The target was a DUF952 domain-containing protein from Cytophagales, possibly a single domain of it. Its site combined a short helical stretch with nearby strand and loop residues, and the binder was a nanobody (VHH).

Target sequence: MIYHIVPSTYWATFEDKPAYFSETFEAETFIHCSLQEQVAGVLERYYVGVTGLVLLHIDESKLTSTLLYEPAPHNGELFPHIYGGINREAVVEVTPLS

Starting nanobody: QVQLVESGGALVQPGGSLRLSCAASGFTGEPLAERWYRQAPGKEREWVAGIYVVRDSTSYEDSVEGRFTISRDDARNTVYLQMNSLKPEDTAVYYCTKKVLDPKRRRVYDYWGQGTQVTVSS

Modelled complex:
């Protein structure tokens, strides 16, 4: 299971779409994801004081796009990156993040 | 054997037009993005325009939107940058880039051309 943090309002714009693309996808060509143990650290580094977030729970066995684990620039820690859209059936749960 | 070759750079007057070409050869794998960057003397390289293959979209830096158009000819494996209403501040070396996913090696590669000079002066 891998996870994606996204504003609920942005996530809602994909309700009728076959695949989800992150706001930074065009710039980076991949969607940032996290392992379960990485989520808290990402929230602390990049989302302090941000509300209206949801966590997408992604079953990687259902992904249709290529998944690579690549090092973060700042510390070399490997993070899951999805090189394409996230197909609907791979998103198995959506939970609020405060 | 992988090559990106830009062409079409020239000296033009303000208000003129120019079309740059970026011919690609020797590529295998899945294309992710094809972009143009530019670098003016003494400045950092800046993004100009992009085609995002998976998203099937194009986008432009604010100062060129409405004047520049990026397009692709799949049969010739060539990307174009049509530049209209050229201004002196568009003077730069223009680079094309191609980002490719190699699913066999499970790696992403960024390729750059050598650049083509565009000069806009009266």
């Amino acid at each position: 299971m891998i996870y994606h943090i996204v504003p609920s309002t942005y996530w809602a714009t994909f309700e009728d779409k076959p695949a989800y693309f992150s706001e930074t996808f065009e710039a980076e060509t991949f969607i940032h994801c996290s392992l379960q143990e990485q989520v808290a650290g990402v929230l602390e580094r990049y989302y302090v004081g941000v509300t209206g977030l949801v966590l997408l729970h992604i079953d990687e066995s259902k992904l249709t796009s290529t998944l690579l684990y690549e090092p973060a620039p700042h510390n070399g820690e490997l993070f899951p990156h999805i090189y394409g859209g996230i197909n609907r059936e791979a998103v198995v749960e959506v939970t609020p993040l405060s | 054997q992988v090559q990106l070759v830009e062409s079409g750079g020239a000296l033009v007057q303000p208000g003129g037009s120019l079309r740059l070409s970026c011919a690609a050869s020797g590529f295998t794998g899945e294309p992710l993005a094809e972009r143009w960057y530019r670098q003016a003397p003494g400045k950092e390289r800046e993004w100009v325009a992009g085609i995002y293959v998976v998203r099937d979209s194009t986008s432009y830096e604010d100062s060129v939107e409405g004047r520049f158009t990026i397009s692709r000819d799949d049969a010739r494996n060539t990307v174009y940058l049509q530049m209209n209403s050229l201004k002196p501040e568009d003077t730069a070396v223009y680079y094309c880039t191609k980002k490719v996913l190699d699913p066999k090696r499970r790696r992403v590669y960024d390729y750059w051309g050598q650049g083509t000079q565009v000069t806009v002066s009266s």

Numbering runs sequentially along each chain and follows no antibody scheme. In the starting model, the nanobody's CDR2 lay against target Phe21 and the helical Phe25 and Glu26. CDR1 reached the helix backbone, Thr29 and Tyr83 of the target, while CDR3 met Thr29, Thr66, Leu67, Leu68 and Tyr83. All structures and effects on binding described here were computed, and none was measured.

## Candidate 1: Arg35

With tryptophan in place of Arg35 in CDR1, the nanobody came out far behind the starting sequence in the prediction. The arginine had hydrogen-bonded to the backbone of target Glu26 and Ala27, whereas the mutant could not be placed reliably. A rigid indole probably could not reproduce arginine's reach toward those backbone carbonyls.

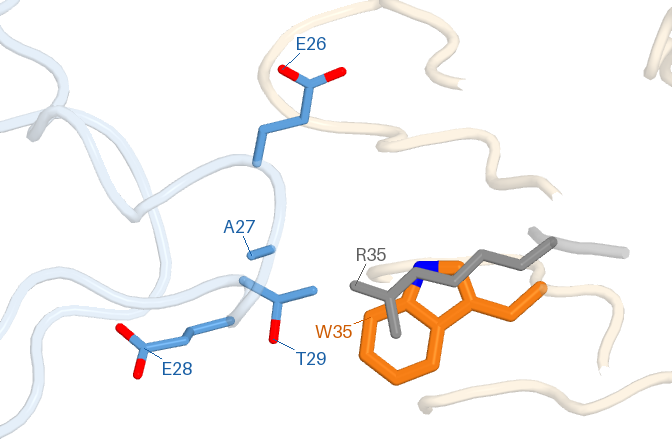
Tryptophan in place of Arg35 near target Glu26 to Thr29, with the old side chain gray, the new one orange and target residues blue. These views use one predicted model apiece and draw its polar contacts as dashes; only those that persist from model to model count as bonds in the text.

## Candidate 2: Val108

Asparagine in place of Val108 in CDR3 also fell far behind the parent sequence. Valine had rested against target Tyr83, and without it no dependable complex emerged. The two side chains are close in size, which suggested that a polar amide was a poor substitute for hydrocarbon beside this ring.

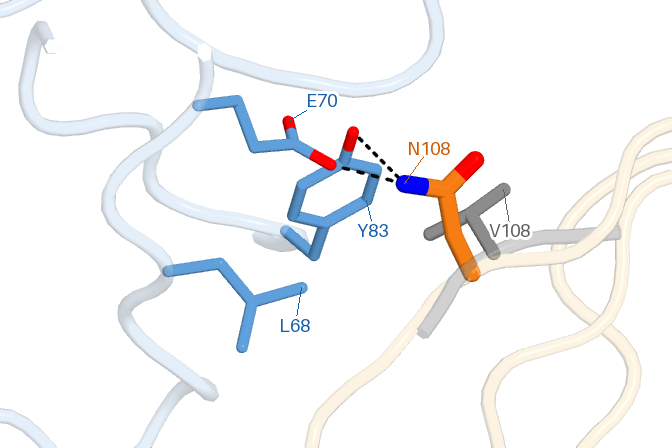
Asparagine in place of Val108, with target Leu68, Glu70 and Tyr83.

## Candidate 3: Ser57

The prediction put histidine in place of Ser57, in CDR2, behind the parent sequence. The serine hydroxyl had formed a hydrogen bond with target Glu26. The mutant's position on the target was uncertain, but the larger imidazole may have been unable to offer that bond from the same distance.

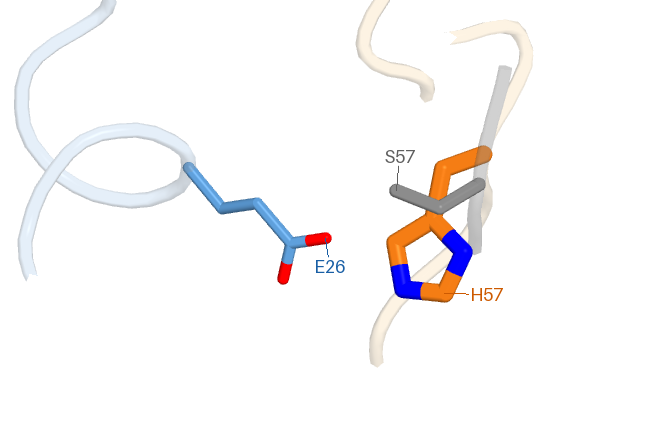
Histidine in place of Ser57, beside target Glu26.

## Candidate 4: Arg55

Leucine in place of Arg55 in CDR2 came out ahead in the prediction and was carried forward. Arginine had touched only target Phe21, while leucine also reached Phe25 and Glu26. Elsewhere, binder Lys99 gained a hydrogen bond to the backbone of target Glu28. A compact hydrophobic side chain appeared to suit the pair of phenylalanines better than a long, charged one.

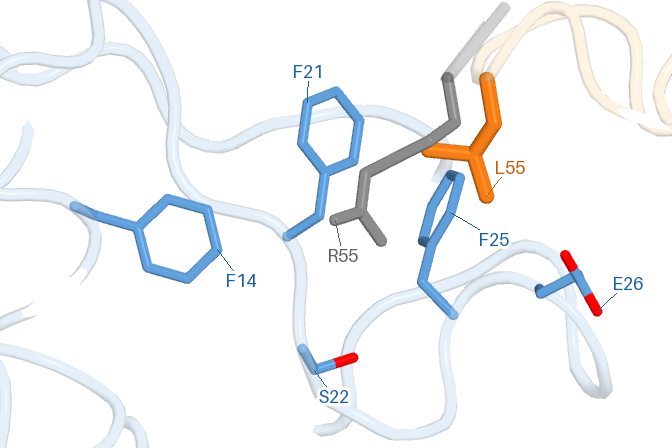
Leucine in place of Arg55, with target Phe14, Phe21, Ser22, Phe25 and Glu26.

## Candidate 5: Leu55

Isoleucine in place of Leu55 finished level with the new parent sequence, so leucine stayed. Both isomers lay against target Phe21, Phe25 and Glu26, suggesting that the position of the side-chain branch mattered little here.

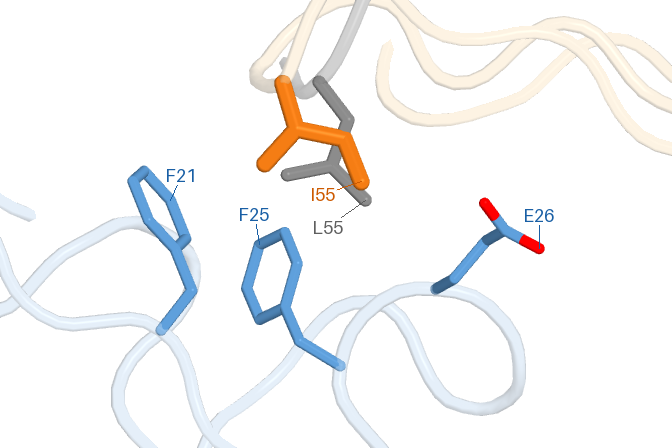
Isoleucine in place of Leu55, alongside target Phe21, Phe25 and Glu26.

## Candidate 6: Tyr52

With phenylalanine in place of Tyr52 in CDR2, the candidate came out behind. The ring still leaned on target Glu26, but a hydrogen bond from binder Ser59 to that glutamate, present in the parent sequence, disappeared. Removing the tyrosine hydroxyl may have left the acidic side chain in less favorable surroundings.

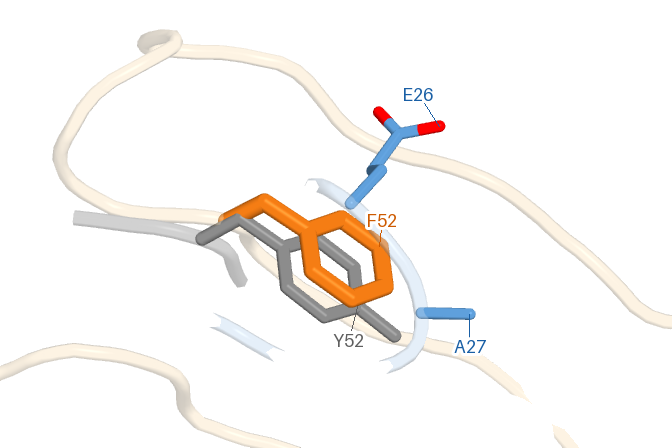
Phenylalanine in place of Tyr52, near target Glu26 and Ala27.

## Candidate 7: Tyr52

Arginine in place of Tyr52 landed far behind in the prediction. Tyrosine's contact with target Glu26 gave way to a model with no trustworthy binding arrangement. A positive charge near a glutamate was evidently not enough, perhaps because the long side chain could not fit against the helix.

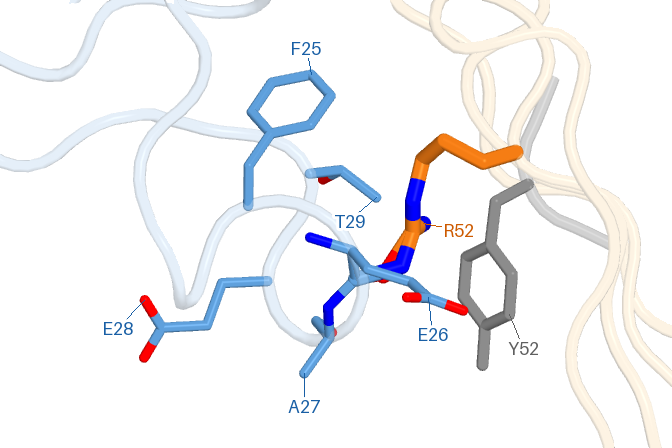
Arginine in place of Tyr52, with the target stretch from Phe25 to Thr29.

## Candidate 8: Leu55

Methionine in place of Leu55 made no appreciable predicted difference and was not kept. It covered the same target residues, Phe21, Phe25 and Glu26. Together with the isoleucine result, this pointed to a patch that accepted several medium-sized hydrophobic shapes.

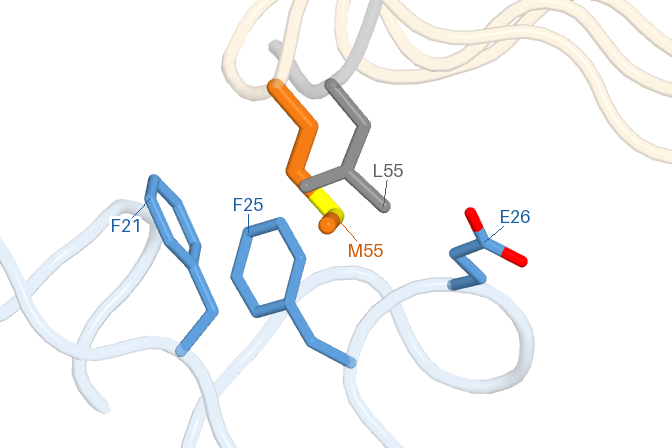
Methionine in place of Leu55, beside target Phe21, Phe25 and Glu26.

## Candidate 9: Val108

The candidate with tyrosine in place of Val108 trailed the parent sequence by a wide margin. Valine had sat against target Tyr83, but the mutant found no convincing placement. Since asparagine had also done badly, the position seemed to need a side chain that was both small and nonpolar.

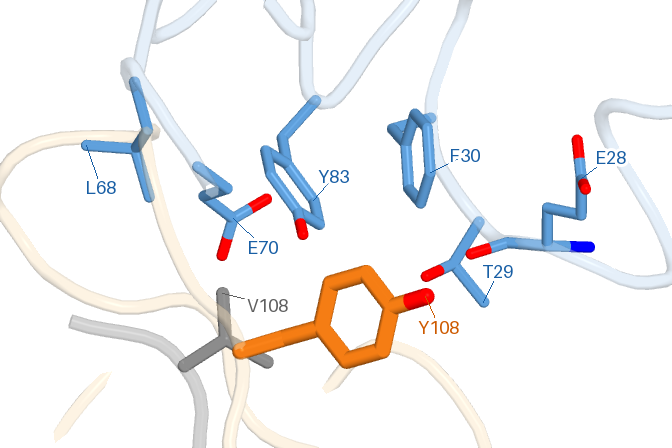
Tyrosine in place of Val108, overlaid on the parent's pose, with target residues including Phe30, Leu68 and Tyr83.

## Candidate 10: Ser59

Tyrosine in place of Ser59 in CDR2 came out far behind in the prediction. Serine had hydrogen-bonded to target Glu26, and the mutated complex could not be modelled with confidence. Tyrosine also carries a hydroxyl, but at the end of a bulky ring that probably crowded the approach to the helix.

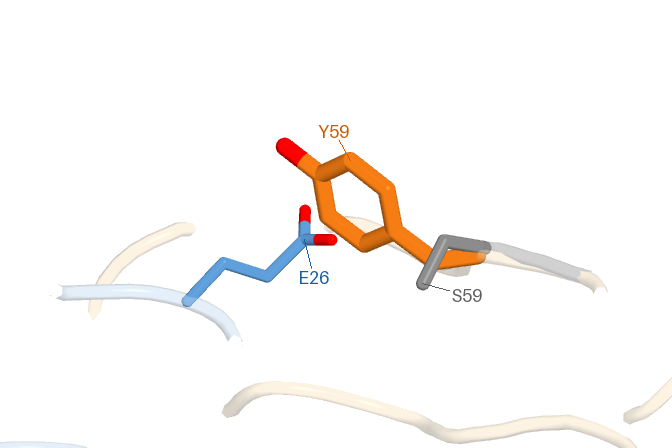
Tyrosine in place of Ser59, superimposed on the parent's pose near target Glu26.

## Candidate 11: Val54

Proline in place of Val54 in CDR2 left the nanobody behind the parent sequence. Valine had touched target Phe21 and Phe25, whereas proline kept no consistent contact. Binder Ala33 and Arg35 picked up contacts with target Thr29 as binder Leu32 lost its own. Binder Tyr52 shifted from target Glu26 to Phe25, which binder Leu55 no longer reached. Proline's constrained backbone may have reshaped the loop and changed how the nanobody sat.

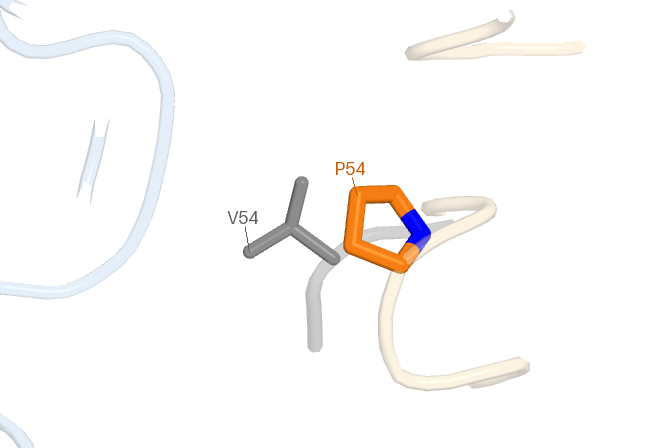
Proline in place of Val54, with the parent laid onto the new pose and no target residue near enough to draw.

## Candidate 12: Arg35

The prediction placed phenylalanine in place of Arg35 far behind. In the parent sequence, arginine donated a hydrogen bond to the backbone of target Ala27, which a phenyl ring cannot do, and the mutant had no reliable fit. Both aromatic replacements thus suggested a need for a long, polar donor.

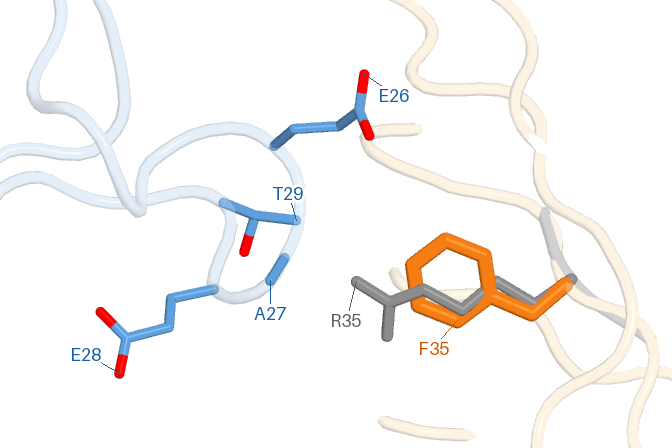
Phenylalanine in place of Arg35, overlaid on the parent's pose, with target Glu26 to Thr29.

## Candidate 13: Val54

Isoleucine in place of Val54 came out ahead and joined Leu55 in the parent sequence. Its target partners remained Phe21 and Phe25, so no new partner explained the gain. Isoleucine keeps valine's branching and adds a carbon, which plausibly filled the space against the rings more completely.

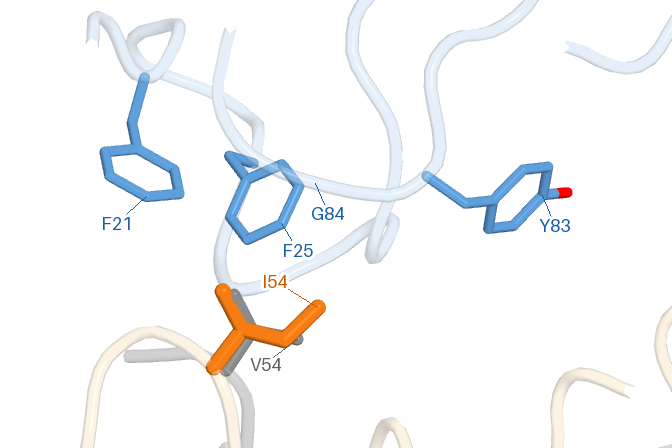
Isoleucine in place of Val54, with target Phe21, Phe25, Tyr83 and Gly84.

## Candidate 14: Tyr52

With asparagine in place of Tyr52, the nanobody moved ahead in the prediction, and the mutation was retained. Asparagine preserved the contact with target Glu26 and added hydrogen bonds to the backbone of Phe25 and Glu26. Binder Ser59 lost its bond to target Glu26, as it had with phenylalanine at position 52, but here the new bonds apparently outweighed that loss. A short amide seemed able to engage main-chain groups that the larger side chains had not.

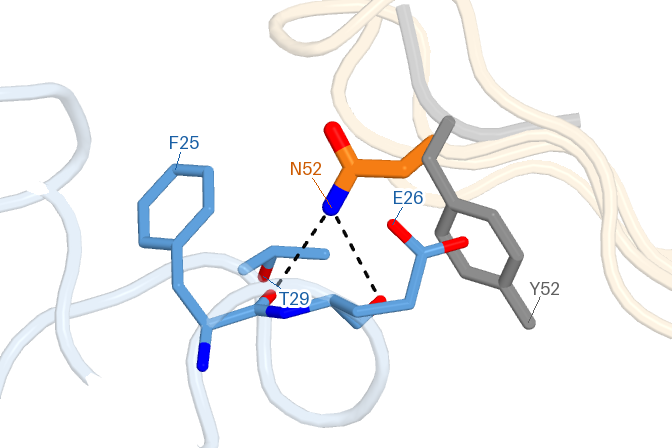
Asparagine in place of Tyr52, near target Phe25, Glu26 and Thr29.

## Candidate 15: Ser57

Threonine in place of Ser57 ran about even with the parent sequence, which kept its serine. Either hydroxyl hydrogen-bonded to target Glu26. The extra methyl group appeared to be tolerated where histidine's ring had not been.

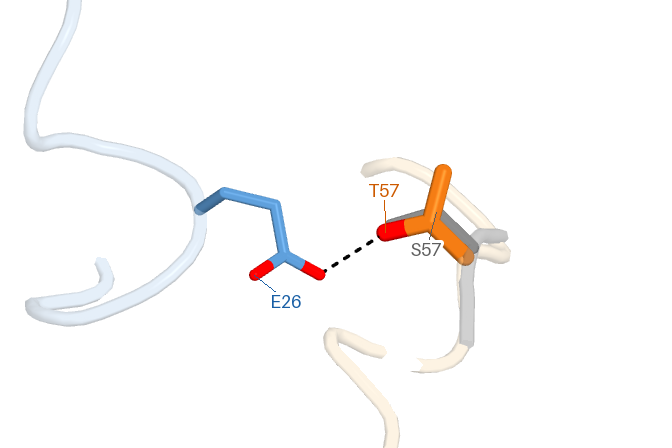
Threonine in place of Ser57, next to target Glu26.

## Candidate 16: Leu55

Arginine in place of Leu55, a return to the starting residue, came out behind. It touched target Phe21 and Phe25 but not Glu26, and binder Lys99 lost its hydrogen bonds to target Thr29 and the Glu28 backbone. The predicted preference for a hydrophobic residue therefore held after the neighboring CDR2 mutations.

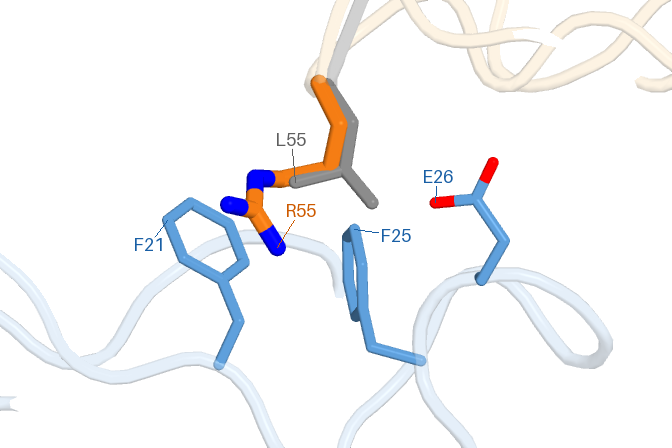
Arginine in place of Leu55, with target Phe21, Phe25 and Glu26.

## Candidate 17: Lys99

Glutamine in place of Lys99 in CDR3 left the prediction essentially unchanged and was not adopted. It maintained the hydrogen bond to target Thr29 but gave up the one to the Glu28 backbone. Neither that second bond nor the positive charge appeared essential.

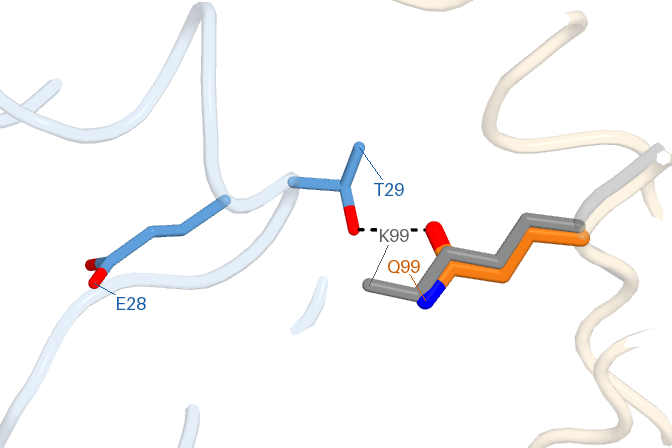
Glutamine in place of Lys99, beside target Glu28 and Thr29.

## Candidate 18: Leu101

Histidine in place of Leu101 in CDR3 dropped far behind the parent sequence. Like leucine, it met target Thr66, but contacts changed elsewhere. Binder Ile54 traded target Phe21 for Gly84, binder Leu32 left target Thr29, and binder Lys99 lost its bond to the target's Glu28 backbone. The polar ring may have displaced the nanobody enough to disturb all three loops.

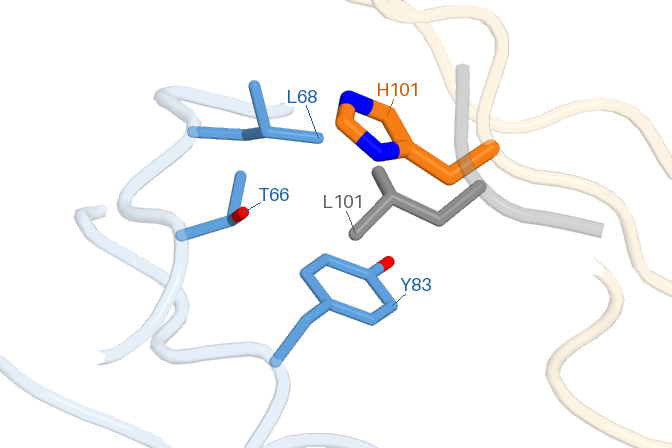
Histidine in place of Leu101, with target Thr66, Leu68 and Tyr83.

## Candidate 19: Leu101

Isoleucine in place of Leu101 came out on a par with the parent sequence, and leucine remained. It reached target Tyr83 as well as Thr66, without predicted benefit. Aliphatic character seemed to matter more here than the added contact.

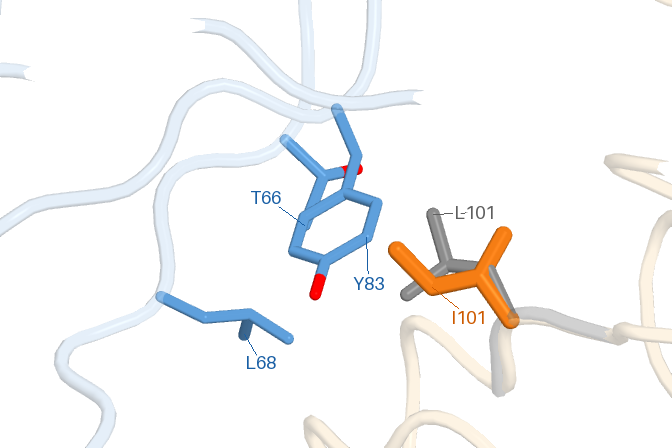
Isoleucine in place of Leu101, near target Thr66, Leu68 and Tyr83.

## The resulting design

Candidate 14 was the best overall and came out far ahead of the starting nanobody in the prediction, with a confidently modelled interface. It carried asparagine in place of Tyr52, isoleucine in place of Val54 and leucine in place of Arg55, all in CDR2.

Final nanobody: QVQLVESGGALVQPGGSLRLSCAASGFTGEPLAERWYRQAPGKEREWVAGINVILDSTSYEDSVEGRFTISRDDARNTVYLQMNSLKPEDTAVYYCTKKVLDPKRRRVYDYWGQGTQVTVSS

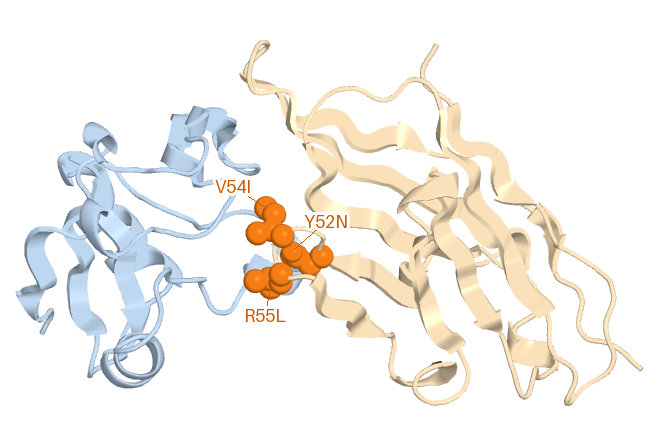
The final complex, with the target pale blue, the binder pale orange and the side chains that differ from the start as orange spheres.

## What the predictions favored

The predictions favored a binder that covered target Phe21 and Phe25 with hydrophobic side chains: isoleucine at position 54, and leucine, isoleucine or methionine at 55. Along the target helix and Thr29, they favored hydrogen-bonding groups of suitable length. Binder Asn52 and Arg35 engaged the backbone, serine or threonine at 57 met target Glu26, and lysine or glutamine at 99 met target Thr29.

In CDR3, the preferred residues were valine at 108 against target Tyr83 and leucine or isoleucine at 101 against target Thr66. Binder Leu32 also touched target Thr29 and Tyr83, and binder Arg106 engaged target Leu68 and the Leu67 backbone, but neither was varied.

The predictions disfavored aromatic rings at binder positions 35, 57, 59, 101 and 108, along with asparagine at 108, phenylalanine at 52 and proline at 54. They also went against arginine at 52 or 55, despite the negative charge of target Glu26 nearby.